Scientist: How does an antibody grip a surface where charged side chains lie among aromatic rings and prolines? Burying a charge costs it its water, while rings need a close fit. Our target is a PadR family transcriptional regulator from Actinomycetes: MPPQPTATQLRKGVLELAILTLLAEEESYGAELVDRLSHHPGLAAPAGTVYPLLTRLTRAKALTTRWQESPVGPPRKYYSLTREGHELRTTLTEDWRLLVDAMTTLLPDPA

The starting antibody Fv is: VH: QVQLVQSGAEVKKPGASVKVSCKAFGYTFTTYDMHWVRQAPGQGLEWVGWIDPDNGDTNYAQKFQGRVTMTRDTSISTAYMELSRLRSDDTAVYYCARDDYAIDTIDIWGQGTMVTVSS VL: DIQMTQSPSSVSASVGDRVTIACRASESIRKNLNWYQQRPGKAPQLLIYAATYLLSGVPSRFSGSGSGTDFTLTINSLQPEDFATYYCQQRDPNTDTFGGGTKLEIK

The two are predicted to dock like this:
Amino acid sequence: MPPQPTATQLRKGVLELAILTLLAEEESYGAELVDRLSHHPGLAAPAGTVYPLLTRLTRAKALTTRWQESPVGPPRKYYSLTREGHELRTTLTEDWRLLVDAMTTLLPDPA
Amino acid sequence: QVQLVQSGAEVKKPGASVKVSCKAFGYTFTTYDMHWVRQAPGQGLEWVGWIDPDNGDTNYAQKFQGRVTMTRDTSISTAYMELSRLRSDDTAVYYCARDDYAIDTIDIWGQGTMVTVSS
Amino acid sequence: DIQMTQSPSSVSASVGDRVTIACRASESIRKNLNWYQQRPGKAPQLLIYAATYLLSGVPSRFSGSGSGTDFTLTINSLQPEDFATYYCQQRDPNTDTFGGGTKLEIK
């Protein structure tokens, strides 16, 4: 796919941290997480972006999963942070704050 | 409709290599991992490995490490499995199969490719 | 690697019978267990995922149960089309392992 404009590429750089942060607040199943991201302008991402990242984080042991039965439909796979996931979130948060500070210094003040 | 279409049957001699292709139709190729599973005649299913078609990452069963290579070409939605230094016990049907992240299961299988290794 | 032991390796039964197939994992896989049916000459087809949930379109005579290390596929009131080979499969995030298979033959 030709690039969605550069805004999409900027969001990819922070999407991992956003997902970990939402899951630290409350566990979610994948479709719910896509919806939660859509409520933060600039962080919206399609299912085709979010699900592969959830799988990669689970393979890295940053997330754990459980199946929850649904009385009216297929079961839902909930994701939550492991101890390693919380540590990763902390590390990425520190890195993000350093990046924000650096970019705030370099970028001009808004008019 | 969602489907996986594999390349045709191959006959190879011991020591040769084979490369099987698997073309995806009806869905976004890069969203779902692709697995390869083989089945020798009269035998059970044997997982060979998976490839993440988005970034090219792979993981192979230990038995095949060093002999199997999985690749993909996203421009034509096609996955490949190459098996080298073939032996007669590599004679099998080789399946590609799609992994559906949303239900955490393999949901779509290709038709299979028979690879025969004989002198 | 997680080992999957499937039993029995084969079973003979008649139409209308109830059949139970077992699958045991060498360590807990919680509910990360799938069941497949393979008819002769065909690719496998998913029946059950997450140990107990029937895929849409699978007849209600099939059921799965279990958690942890011990899992069961049950077929109630066998039909002629049910004579096939059945496989369990565990889902580690990085690897998959199939059981050895259970061939269900007409008596």

Colleague: Every structure and binding effect we discuss is computed rather than measured. Numbering runs sequentially along each chain, and each mutant is built on and compared with the incumbent, the best design so far.

Scientist: True or false: heavy-chain Y101S combined with light-chain N32D, Y49W and Y53D binds less tightly than the start.

Colleague: True, in the prediction. Originally, heavy-chain Tyr101 rests against target Tyr51. Light-chain Asn32 grazes target Trp67, light-chain Tyr49 meets target Trp67 and Pro75, and light-chain Tyr53 touches target Pro75 and hydrogen-bonds to Glu69. The mutant has no reliable pose, and no single mutation can be blamed. The start remains the incumbent.

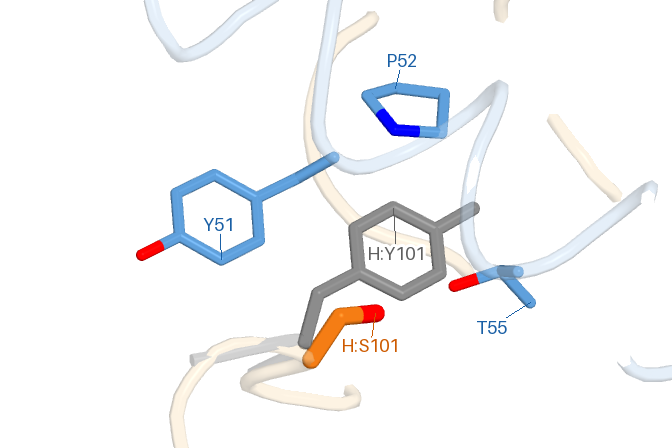
Heavy-chain Y101S is overlaid on the earlier pose, with the old side chain gray, the new one orange, and target Tyr51, Pro52 and Thr55 blue. In every panel, a dashed line is a polar contact in that particular model; a bond that most other predictions lack is treated as absent in the text.

Scientist: If I drop heavy-chain D52Q from the panel, do I miss a better binder?

Colleague: No, predicted binding is about the same, so Asp52 stays. This CDR-H2 aspartate forms a salt bridge with target Arg56, whereas glutamine only brushes target Pro52, Arg56 and Arg59. Perhaps nearby heavy-chain Asp54 makes that bridge dispensable.

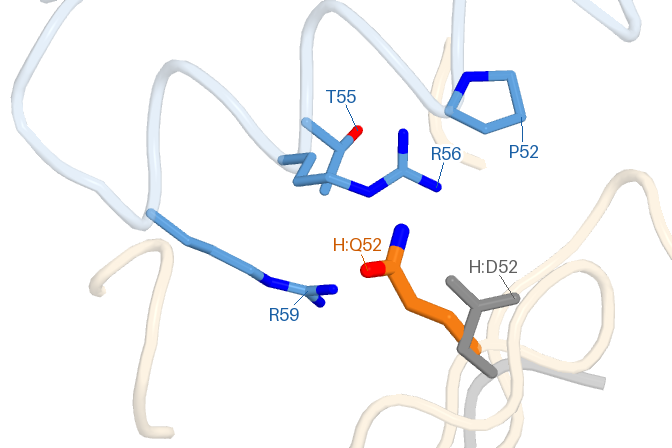
Heavy-chain D52Q is shown with target Pro52, Thr55, Arg56 and Arg59.

Scientist: Choose one label for light-chain R30W: beneficial, detrimental or neutral.

Colleague: Detrimental, as modelled. Arg30 in CDR-L1 only skims target Thr64 and Thr65, yet the tryptophan mutant cannot be placed with confidence. Such faint contacts don't explain the loss. Arginine stays.

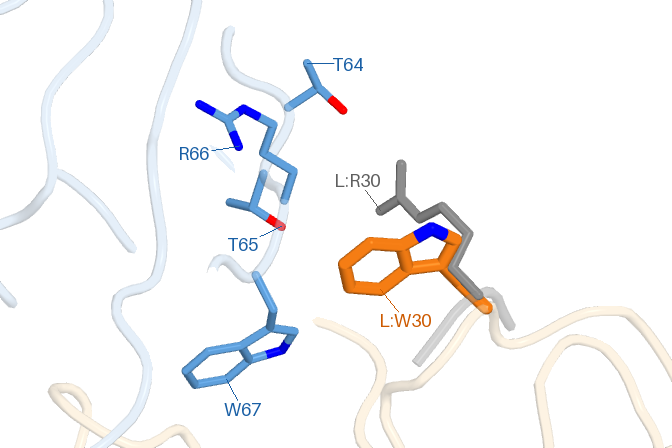
Light-chain R30W appears beside target Thr64, Thr65, Arg66 and Trp67.

Scientist: Does heavy-chain Y101M gain or lose affinity?

Colleague: It gains predicted affinity and becomes the incumbent. This CDR-H3 residue trades contact with target Tyr51 for Pro52 and Thr55, and makes a backbone hydrogen bond to target Lys77. Heavy-chain Ile103 also comes to rest on target Trp67. The flexible methionine may let the loop settle differently.

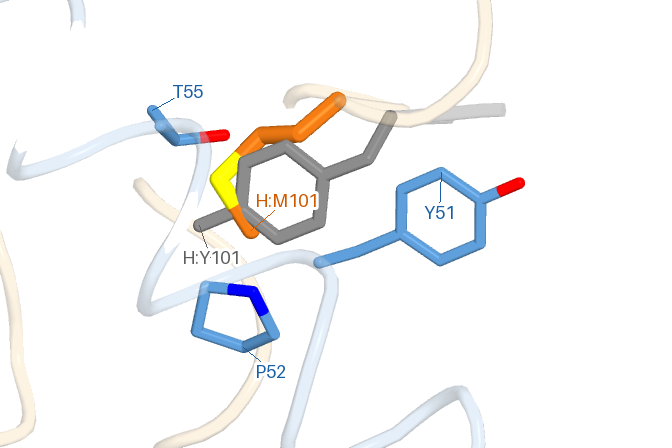
Heavy-chain Y101M is shown with target Tyr51, Pro52 and Thr55.

Scientist: Tighter or looser binding after heavy-chain D54S?

Colleague: Looser, by prediction, so Asp54 stays. Its salt bridge from CDR-H2 to target Arg56 becomes a hydrogen bond. Serine still reaches the arginine, which suggests that the missing negative charge matters.

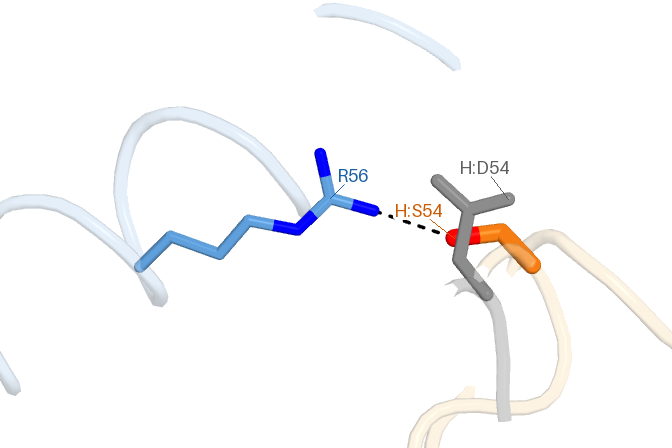
Heavy-chain D54S appears with target Arg56.

Scientist: Would light-chain N94D disrupt binding?

Colleague: No, modelled binding looks undisturbed. Asn94 in CDR-L3 lies against target Arg59 and hydrogen-bonds to its backbone. Aspartate keeps the packing but loses that bond, and attraction to the arginine may compensate. The incumbent keeps asparagine.

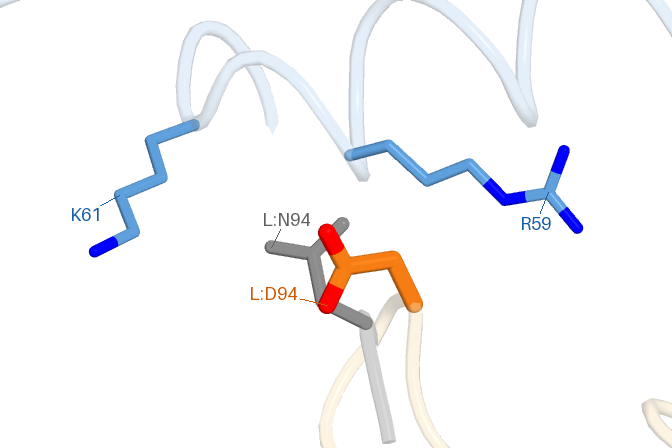
Light-chain N94D is drawn with target Arg59 and Lys61.

Scientist: True or false: the light-chain N32M mutant binds less tightly than the incumbent.

Colleague: False; computed binding is roughly equal. In the incumbent, Asn32 of CDR-L1 hydrogen-bonds to target Trp67, while methionine merely grazes target Thr65 and Trp67. The bond may be worth little more than one to water. Asparagine stays.

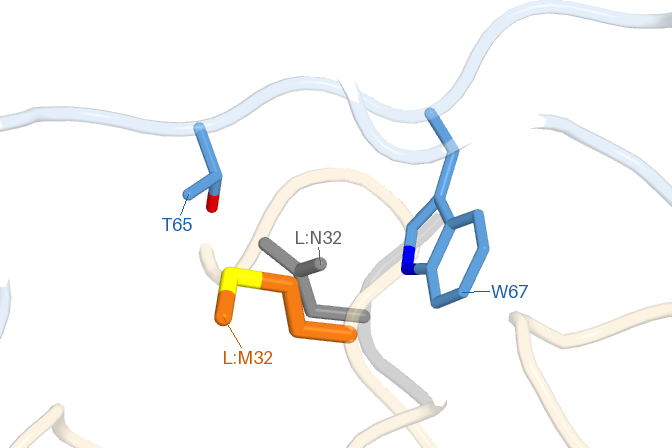
Light-chain N32M is shown beside target Thr65 and Trp67.

Scientist: I'm tempted to drop heavy-chain W50T. Would that mean missing a better binder?

Colleague: No, drop it; predicted binding falls steeply. Trp50 in CDR-H2 lies against target Arg59, and threonine yields no trustworthy pose. A broad aromatic face suits arginine's flat, charged end, and small threonine probably cannot replace it.

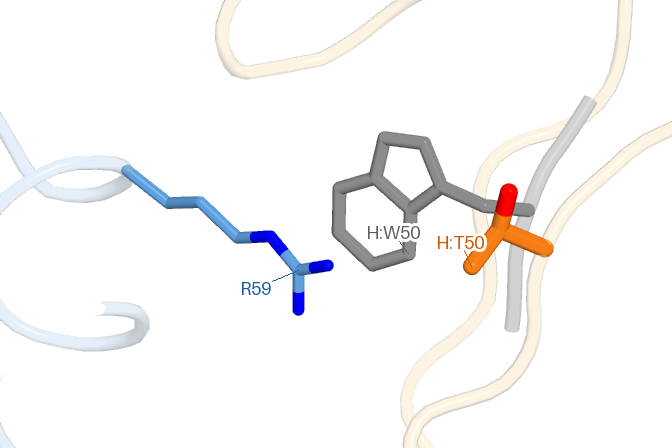
Heavy-chain W50T appears with target Arg59.

Scientist: Is heavy-chain A102K beneficial, detrimental or neutral?

Colleague: Beneficial in the prediction, so it joins Met101 in the incumbent. Both alanine and lysine contact target Tyr51 from CDR-H3. Lysine may offer the ring more hydrocarbon surface or a favorable positive charge, though the unchanged partner leaves the reason open.

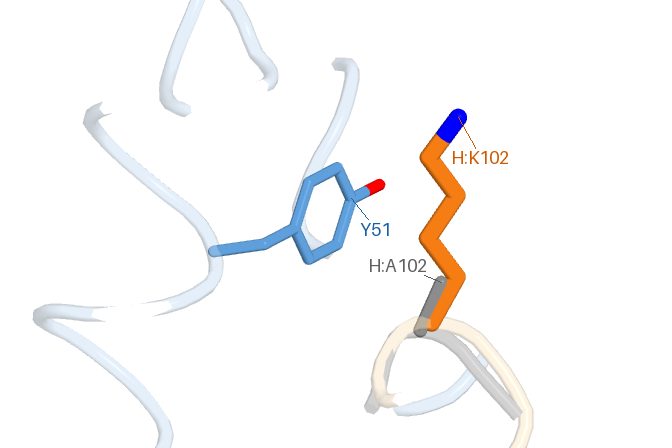
Heavy-chain A102K is drawn beside target Tyr51.

Scientist: Explain whether light-chain Y53M gains or loses affinity.

Colleague: It loses a great deal of predicted affinity. In the incumbent, Tyr53 of CDR-L2 lies along the target loop at Gly73, Pro74 and Pro75. With methionine, the pose is uncertain. Aromatic rings stack well on prolines, and a flexible chain may be a poor substitute. Tyrosine stays.

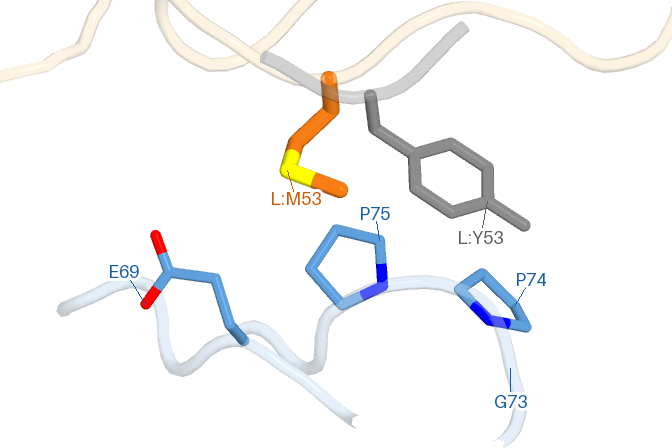
Light-chain Y53M is shown with target Glu69, Gly73, Pro74 and Pro75.

Scientist: Tighter or looser after heavy-chain M34I?

Colleague: Neither, really, as computed. This CDR-H1 position makes no lasting contact with the target as either methionine or isoleucine, and the incumbent is unchanged.

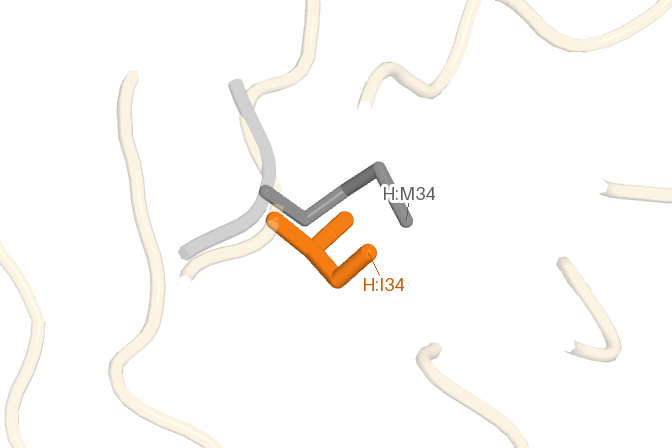
Heavy-chain M34I is shown with no target residue near enough to draw.

Scientist: Would heavy-chain D54M disrupt binding?

Colleague: Yes, binding is predicted to weaken. Methionine rests against target Arg56 but cannot form aspartate's salt bridge. A small polar replacement and a larger nonpolar one both fall short, which points to charge. Asp54 stays.

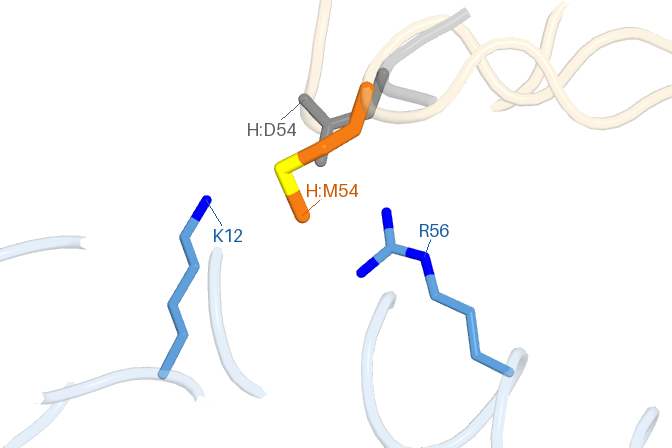
Heavy-chain D54M appears with target Lys12 and Arg56.

Scientist: True or false: combining heavy-chain M34I and M101Y with light-chain R91F and D96T loosens binding.

Colleague: False; it is predicted to bind more tightly, and all four enter the incumbent. Heavy-chain Tyr101 exchanges methionine's contact with target Thr55 for Tyr51, keeping Pro52 and the backbone hydrogen bond to Lys77. The other three positions have no persistent target contact before or after. Replacing the two charged CDR-L3 residues might help shape the binding loops, but this mutant isolates no cause.

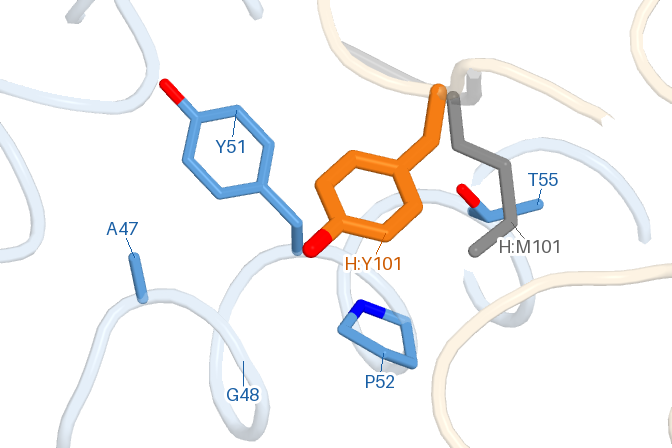
Heavy-chain M101Y is drawn with target Ala47, Gly48, Tyr51, Pro52 and Thr55.

Scientist: On this background, would skipping heavy-chain Y101M mean missing a better binder?

Colleague: No, it is expected to bind about the same, so tyrosine stays. Methionine again swaps target Tyr51 for Thr55, retaining Pro52 and the backbone bond to Lys77. Its earlier advantage may reflect a loop arrangement that both residues now share. Since heavy-chain M34I is also neutral alone, the light-chain pair plausibly underlies the preceding gain, although neither is tested separately.

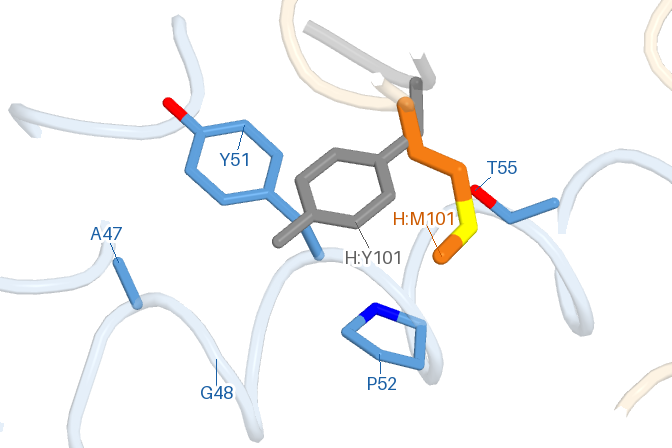
Heavy-chain Y101M appears with target Ala47, Gly48, Tyr51, Pro52 and Thr55.

Scientist: Which label fits light-chain K31L: beneficial, detrimental or neutral?

Colleague: Neutral, by prediction. Lys31 in CDR-L1 forms a salt bridge with target Glu69, whereas leucine leans on target Trp67. Nonpolar packing may offset the lost charge pair. Lysine stays.

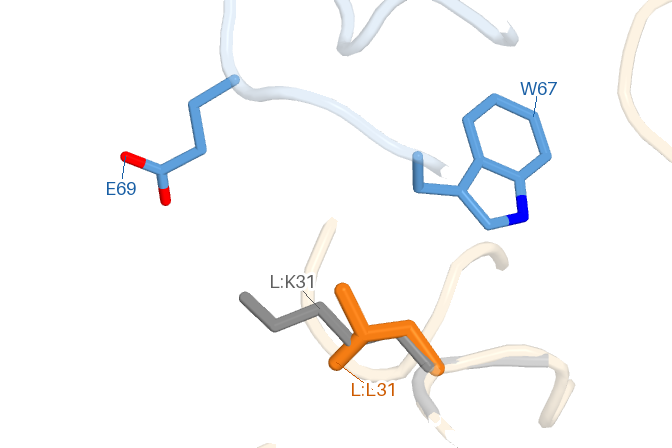
Light-chain K31L is shown with target Trp67 and Glu69.

Scientist: Which design ranks highest overall?

Colleague: The one carrying heavy-chain M34I and A102K with light-chain R91F and D96T: VH: QVQLVQSGAEVKKPGASVKVSCKAFGYTFTTYDIHWVRQAPGQGLEWVGWIDPDNGDTNYAQKFQGRVTMTRDTSISTAYMELSRLRSDDTAVYYCARDDYKIDTIDIWGQGTMVTVSS VL: DIQMTQSPSSVSASVGDRVTIACRASESIRKNLNWYQQRPGKAPQLLIYAATYLLSGVPSRFSGSGSGTDFTLTINSLQPEDFATYYCQQFDPNTTTFGGGTKLEIK

Its predicted binding is far better than the start's, and its interface is modelled with confidence.

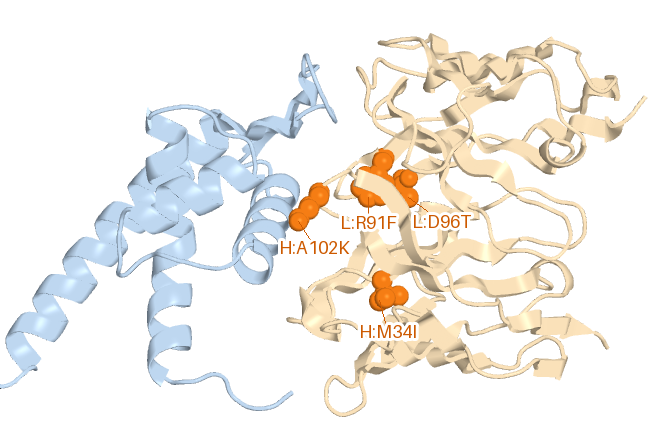
The whole final complex shows the target in pale blue and the binder in pale orange, with side chains that differ from the start as orange spheres.

Scientist: So what does this target want from a binder?

Colleague: The predictions most strongly favor keeping two aromatic residues: heavy-chain Trp50 against target Arg59, and light-chain Tyr53 along the target's glycine and proline loop. They also favor a negative charge at heavy-chain 54 for target Arg56, and lysine over alanine at heavy-chain 102 beside target Tyr51. Heavy-chain 101 accepts tyrosine or methionine in the final setting, each with a backbone bond to target Lys77. Heavy-chain Asp33 and Asp104 pair with target Arg59 and Lys77, respectively, though their worth is untested.

Light-chain Phe91 and Thr96 are favored only as part of a combination, while heavy-chain 34 and 52 and light-chain 31, 32 and 94 tolerate the single mutations tried. The predictions argue against tryptophan at light-chain 30, against removing the charge at heavy-chain 54, and above all against giving up either of those two aromatic contacts.